Designing a nanobody against the toxin RelE

The starting design is a nanobody of 117 residues, modelled against the addiction module toxin RelE from Bacillota. Nothing here is measured: the structures are predicted, and each effect on binding is a computed judgment of the modelled interface.

Target sequence: MNKITFESYKRKNGHDEFIEWIQKLPKKDSAKLLRIIKETEVNGMLVAQRLKWVKKIDTNLYELRSKVGSNIQRAIYFHVVNGRYVITHGFTKKNAKTPLHEIEHAKEIRKEWYNHEN

Starting nanobody: QVQLQESGGGLVQPGGSLRLSCAASGSILILYPVGWYRQAPGKQREPVAISENDGTTRYAEPVKGRFTISRDNAQNKVYLQMNSLKPEDTAVYYCWLEAILGGGESWGQGTQVTVSS

Folding the sequences together gives this model.
């Protein structure tokens, strides 16, 4: 069984957009999203897909899905190699669909990541 | 990588009190489960008090009502207030953190607590 690991992208200037965002969430919301990340690592992607914890949103772009009451949180990530996944950023969902600008932002971060890893 | 440093251990008489402190660096303490484990001579390391990242706390049965875990997220510290200490509490106490993102447990070096006359 391949071990799955998530990491968040840290920019060259040291900023980690996902970490900076999740720290500002209500405690129960941040804990729930982090638990879903951990459970996805433990149970694997097939189980996570069946439980609707994750969803594909574009070519090699996926979102982690978390809800506490009416608070809906999303984290966008992409696959690198084997069990390694990188979270680009998170956002609070206000609309039924993931906004196009969030997908575009994730693609920019993914490009930066590949250039950094060169 | 998260680094954890314990302090506050020592020798205390039965019925006495101690307050253990753990300073965390390289991680954001508020995001993750943190806590205290202990290991007495000849025994396996066991959980003592865990502060979950959702705000709840858990205690081992032998310490309920006597020990209190708390966080100072602004100073990135975790505390264990130990009251009504018993000789059975004698152990090395370890600070523990689970960095959920980035995957791994972190442990301090341990601090000795000895409860003896």
């Amino acid at each position: 069984m391949n071990k799955i690991t998530f990491e968040s992208y840290k920019r060259k200037n040291g900023h980690d957009e996902f970490i900076e965002w999740i720290q500002k969430l209500p405690k129960k919301d941040s804990a729930k999203l982090l638990r879903i990340i951990k459970e996805t690592e433990v149970n694997g992607m097939l189980v996570a897909q069946r439980l609707k914890w994750v969803k594909k949103i574009d070519t090699n772009l996926y979102e982690l899905r978390s809800k506490v009451g009416s608070n809906i949180q999303r984290a966008i990530y992409f696959h690198v190699v084997n069990g390694r996944y990188v979270i680009t950023h998170g956002f609070t969902k206000k609309n039924a669909k993931t906004p196009l600008h969030e997908i575009e932002h994730a693609k920019e971060i993914r490009k930066e990541w590949y250039n950094h890893e060169n | 990588q998260v680094q954890l440093q314990e302090s506050g251990g020592g020798l205390v008489q039965p019925g006495g009190s101690l307050r253990l402190s753990c300073a965390a660096s390289g991680s954001i303490l508020i995001l993750y489960p943190v806590g205290w484990y202990r290991q007495a001579p000849g025994k396996q390391r066991e959980p003592v008090a865990i502060s979950e990242n959702d705000g709840t706390t858990r205690y081992a049965e032998p310490v309920k009502g006597r020990f209190t875990i708390s966080r100072d997220n602004a100073q990135n510290k975790v505390y264990l207030q130990m009251n009504s200490l018993k000789p059975e509490d004698t152990a090395v106490y370890y600070c523990w953190l689970e960095a959920i993102l980035g995957g791994g447990e972190s442990w301090g070096q341990g601090t000795q607590v000895t409860v003896s006359s």

Residues are numbered sequentially along each chain, without an antibody numbering scheme. All three binding loops meet RelE. In CDR1, I28 rests on target Q23, L31 on I19, I22, Q23 and L34, and Y32 on L34. In CDR2, N53 lies against target A31. In CDR3, E98 forms a salt bridge with target K38, I100 covers L34 and K38, L101 meets F6 and F18, and G102 makes a backbone-to-backbone hydrogen bond with F6, on a RelE strand.

Each trial edits the best nanobody so far, called the parent sequence. Edits carry forward only when the prediction improves.

Trial 1. N53H replaces the asparagine against target A31 with histidine. Predicted affinity following this edit turns out much lower. No reliable pose emerges, so there are no new contacts to explain why.

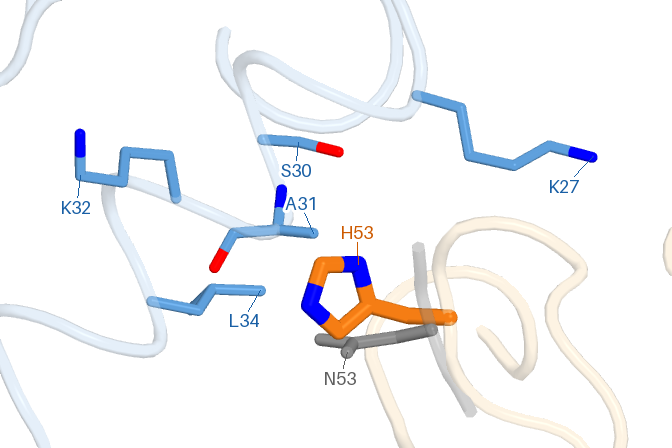
N53H laid onto the parent's pose near target A31 and L34, with the old side chain gray, the new one orange and target residues blue. Dashes in these pictures mark polar contacts in a single prediction; the discussion ignores those that don't recur across predictions.

Trial 2. I30F puts an aromatic ring at a CDR1 position with no steady target contact. Carrying it, the modelled complex appears less stable than the parent's. F30 reaches target Q23, but a polar glutamine may offer little reward for such a large hydrophobic group.

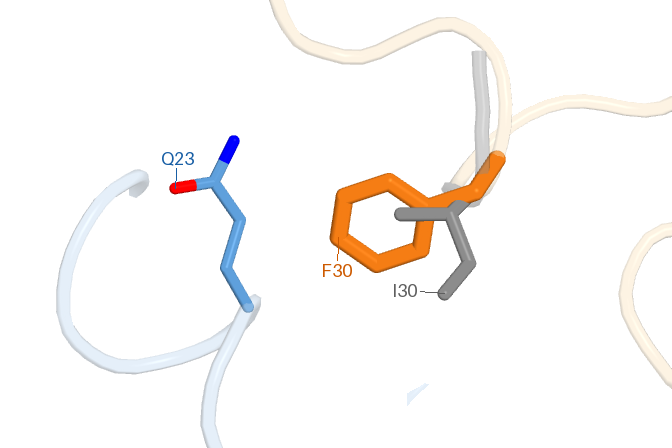
I30F beside target Q23.

Trial 3. I28L moves the branch point of the side chain resting on target Q23. Expected affinity after the edit is reduced. The nanobody adopts a different pose, with L28 against the strand residues F6, E7 and S8 of RelE. Isoleucine's particular shape may help seat the loop.

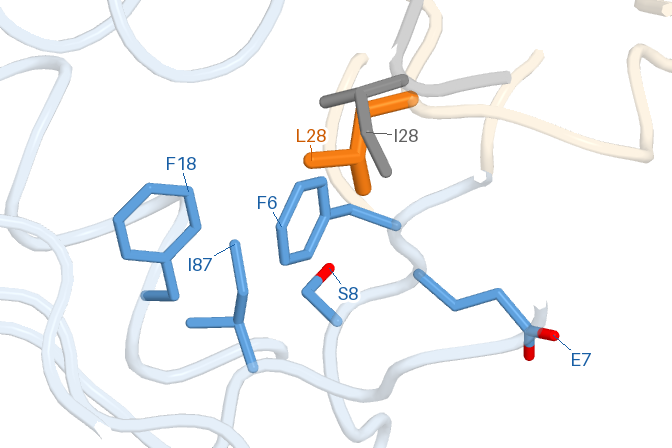
I28L near target F6, E7 and S8, with the old binder laid onto the new pose.

Trial 4. P33D and G104R add charges to CDR1 and CDR3, where neither old residue consistently touches RelE. Computed affinity turns out higher, and both edits enter the parent sequence. The pose shifts: D33 forms a salt bridge with target R35, which binder E52 and N53 now contact too. The G102 backbone gains a hydrogen bond to target E41, while L31 leaves target I22 and Q23. R104 finds no steady partner, making the new charge pair a plausible cause, though this trial cannot separate the edits.

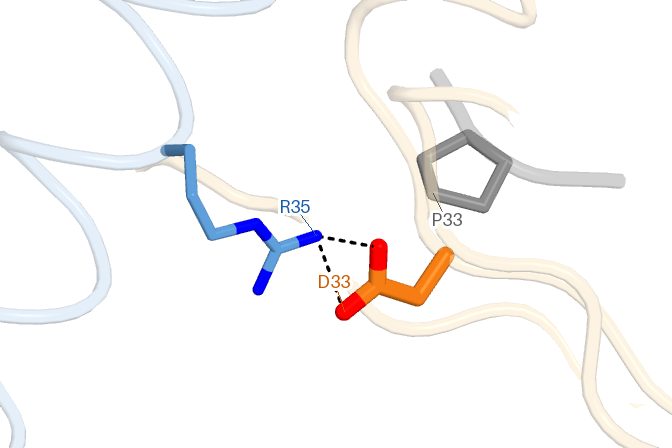
P33D beside target R35.

Trial 5. I28L is applied to the new parent sequence, where I28 still rests on target Q23. With leucine, the predicted complex appears less stable than the parent's. This time L28 stays on Q23, so the contacts do not explain the loss.

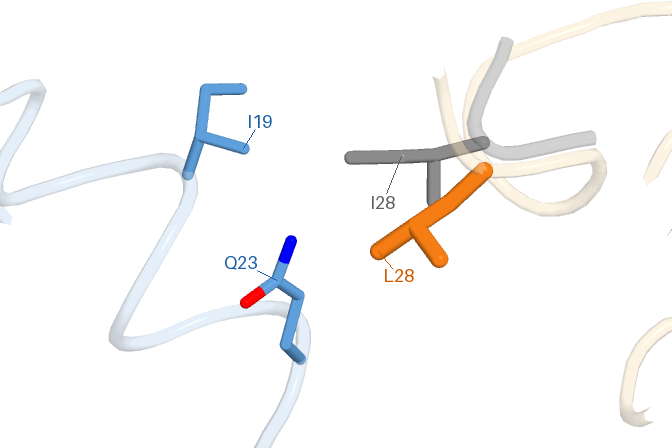
I28L with target I19 and Q23.

Trial 6. D33S exchanges the aspartate paired with target R35 for a small, neutral serine. Predicted affinity afterward is sharply reduced. S33 only grazes target K38, and binder E52 and N53 lose their contacts with R35 as well. The negative charge probably anchors this whole polar cluster.

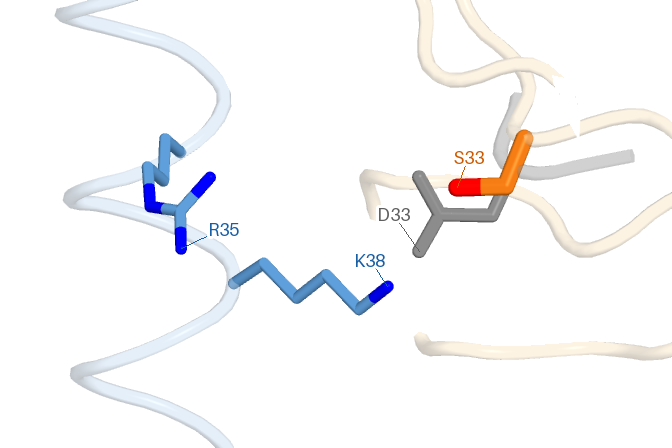
D33S with target R35 and K38.

Trial 7. A99V enlarges a residue that brushes target K38, while L101A trims one lying against target F6 and I37. Modelled affinity following the pair turns out much lower. The nanobody cannot be placed with confidence. Losing leucine's hydrophobic bulk is a reasonable suspect, but valine could also disturb CDR3.

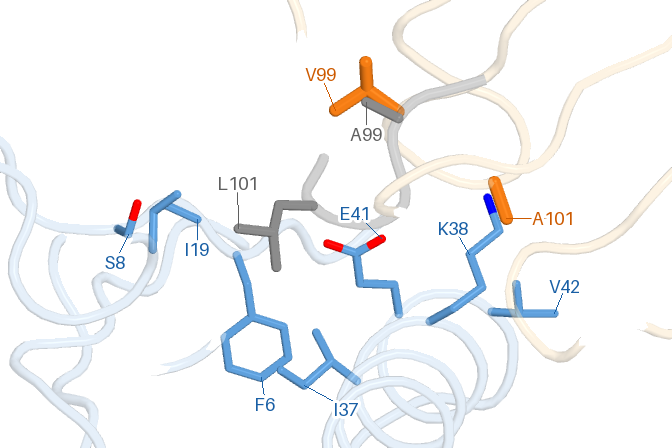
A99V and L101A laid onto the parent's pose near target F6, I37 and K38.

Trial 8. N53H replaces the asparagine hydrogen-bonded to target R35, and E98K reverses the charge paired with target K38. Carrying both, the modelled complex appears more stable, and this becomes the parent sequence. H53 settles against target A31, L34 and R35 and hydrogen-bonds to the A31 backbone. K98 has no steady contact, but D33 switches from R35 to K38, E52 also pairs with K38, and I30 reaches target Q23. Since N53H fared badly in the starting design, histidine seems to depend on its surroundings, perhaps on these rearranged charges.

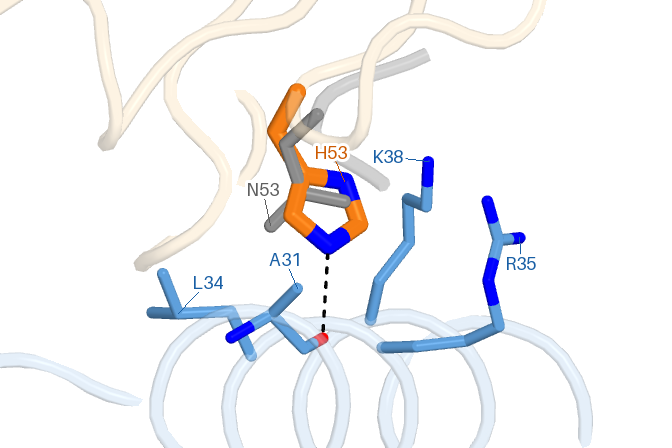
N53H with target A31, L34, R35 and K38.

Trial 9. H53M substitutes flexible methionine for the ring that touches target A31, L34 and R35 and bonds to the A31 backbone. Computed affinity after this edit is greatly reduced. M53 touches the same three residues without making the hydrogen bond, which suggests that filling the space is not enough.

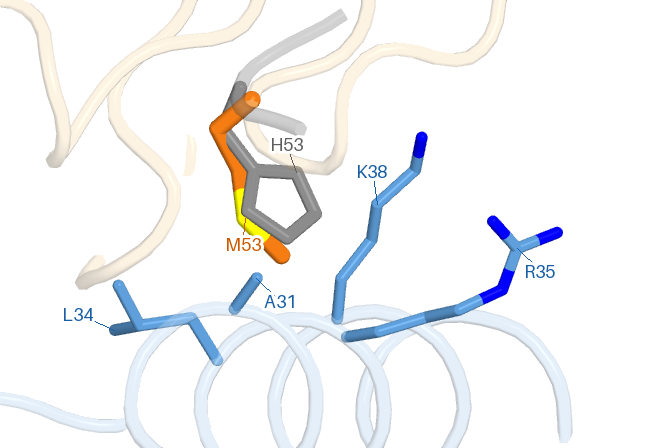
H53M with target A31, L34, R35 and K38.

Trial 10. H53W puts a larger ring in place of that same histidine on target A31, L34 and R35. Expected affinity turns out far lower. W53 lies against L34, R35 and K38 but loses A31. Although the binder's I100 backbone gains a hydrogen bond to K38, the salt bridges from D33 to K38 and E52 to R35 disappear. Tryptophan is probably too bulky for this arrangement.

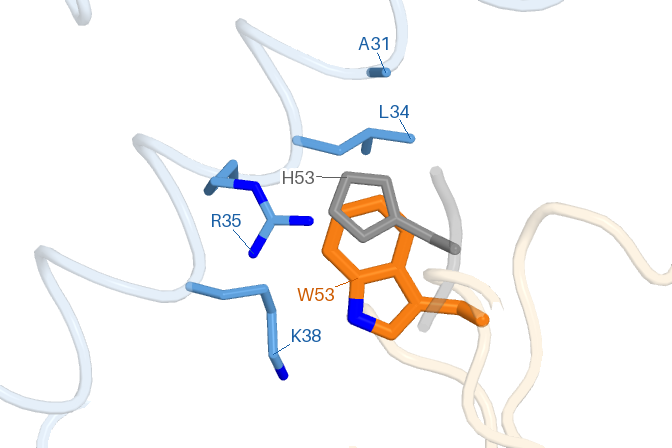
H53W with target A31, L34, R35 and K38.

Trial 11. D33P and H53N restore two starting residues, replacing the aspartate paired with target K38 and the histidine bonded to A31. With them, the predicted complex appears far less stable than the parent's. It has no dependable pose. With E98 already gone, removing D33 may leave target K38 short of acidic partners, though either edit could be responsible.

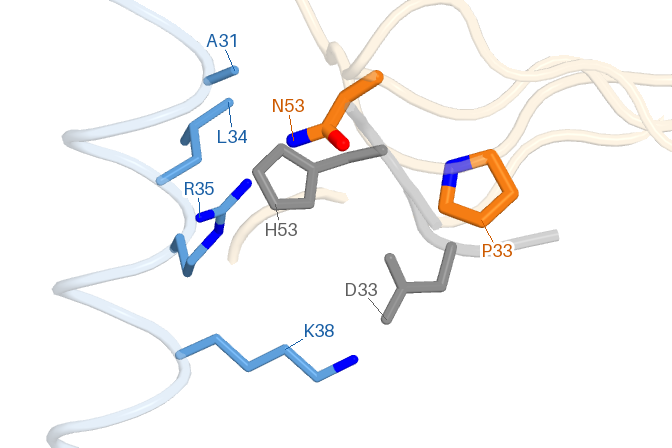
D33P and H53N with target A31, L34, R35 and K38.

Trial 12. I28M swaps the isoleucine on target Q23 for a longer, unbranched chain. Modelled affinity afterward is strongly reduced. The pose shifts, and M28 meets target F6, E7, S8, F18 and I87, while I30 loses target Q23 and G102 loses E41. The extra packing apparently fails to compensate for displacing the nanobody.

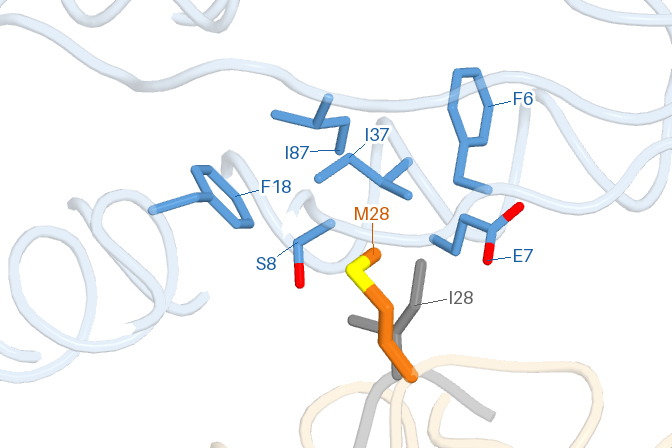
I28M near target F6, F18 and I87, with the old binder laid onto the new pose.

Trial 13. L31R puts a charge where leucine touches target I19 and L34, and I100L reshapes the side chain over target L34 and K38. Predicted affinity following these edits turns out much lower. No trustworthy pose is found. Arginine likely suits this hydrophobic patch poorly, but its effect cannot be separated from that of I100L.

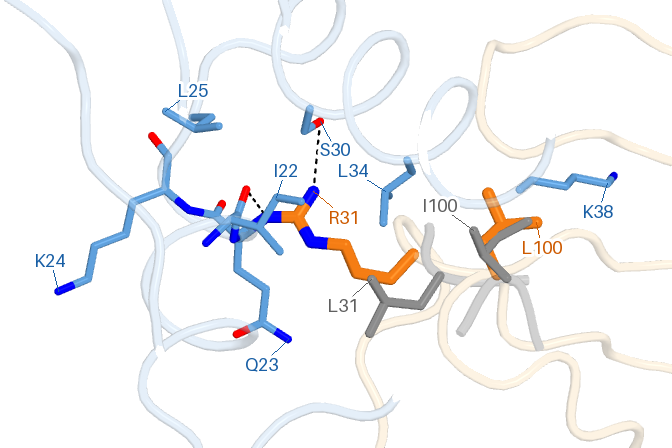
L31R and I100L with target I22, Q23, L34 and K38.

Trial 14. G102R adds a long, basic side chain to a residue whose backbone bonds to target F6 and E41. Carrying it, the computed complex appears about as stable as the parent's, so glycine stays. R102 keeps the F6 bond and forms a salt bridge with target E7. The cost of ordering and desolvating arginine may cancel that gain.

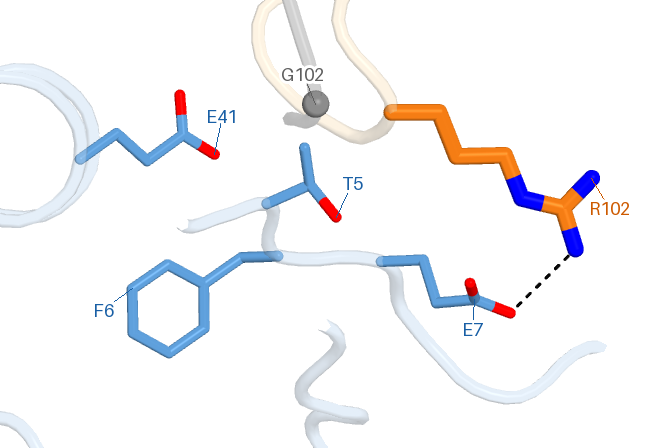
G102R with target T5, F6, E7 and E41.

Trial 15. L31N makes the residue on target I19 and L34 polar, and G103K replaces a glycine that skims target E41. Expected affinity after the pair is heavily reduced. The pose is too uncertain to read. Lost hydrophobic contact would fit trial 13, although CDR3 may also need glycine's flexibility.

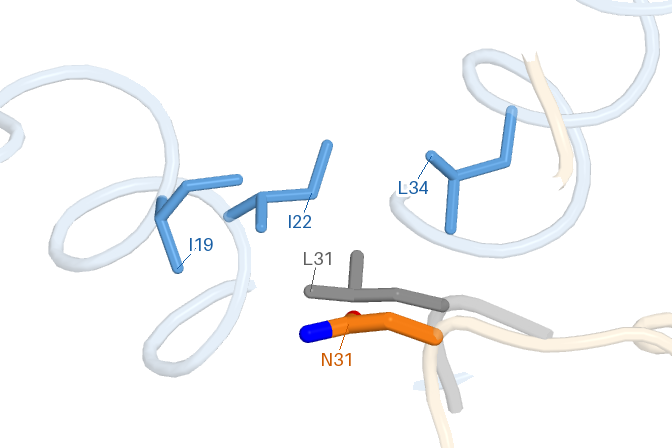
L31N laid onto the parent's pose near target I19, I22 and L34.

Trial 16. T56I places isoleucine at a CDR2 position with no steady target contact. Predicted affinity turns out higher, and the edit is kept. I56 only brushes target R35, but H53 gains packing and a hydrogen bond with target K38, and L101 trades target I37 for I19. The contacts from I30 to target Q23 and G102 to E41 lapse. The benefit may be indirect, through a small resettling of the loops.

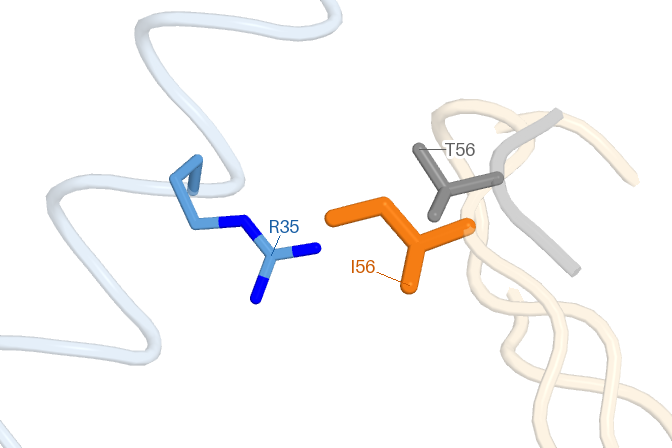
T56I beside target R35.

The best design overall comes from trial 16. It carries P33D, N53H, T56I, E98K and G104R, and is predicted to bind far better than the start.

Final nanobody: QVQLQESGGGLVQPGGSLRLSCAASGSILILYDVGWYRQAPGKQREPVAISEHDGITRYAEPVKGRFTISRDNAQNKVYLQMNSLKPEDTAVYYCWLKAILGGRESWGQGTQVTVSS

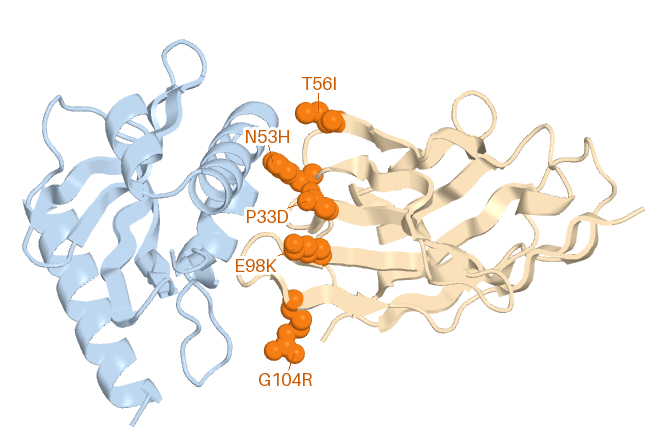
The whole final complex, with RelE pale blue, the nanobody pale orange and side chains that differ from the start as orange spheres.

What does RelE want from a binder? The predictions favor hydrophobic packing beside a network of complementary charges. Branched aliphatic side chains supply the packing: binder I28 on target Q23, L31 on I19 and L34, I100 on L34 and K38, and L101 on F18 and I19. Acidic side chains at binder positions 33, 52 and 54 pair with target R35 and K38. In that setting, position 53 favors histidine, which both packs against the helix and hydrogen-bonds to its backbone. Position 102 holds target F6 through its backbone, with either glycine or arginine, and isoleucine is preferred to threonine at 56.

The predictions argue against removing the charge at 33, putting methionine or tryptophan at 53, or replacing I28 with leucine or methionine. Polar residues at 31 and alanine at 101 also look risky, though these were tried only alongside other edits. Extra contacts alone are a poor guide, so judge each edit by what happens across the whole modelled interface.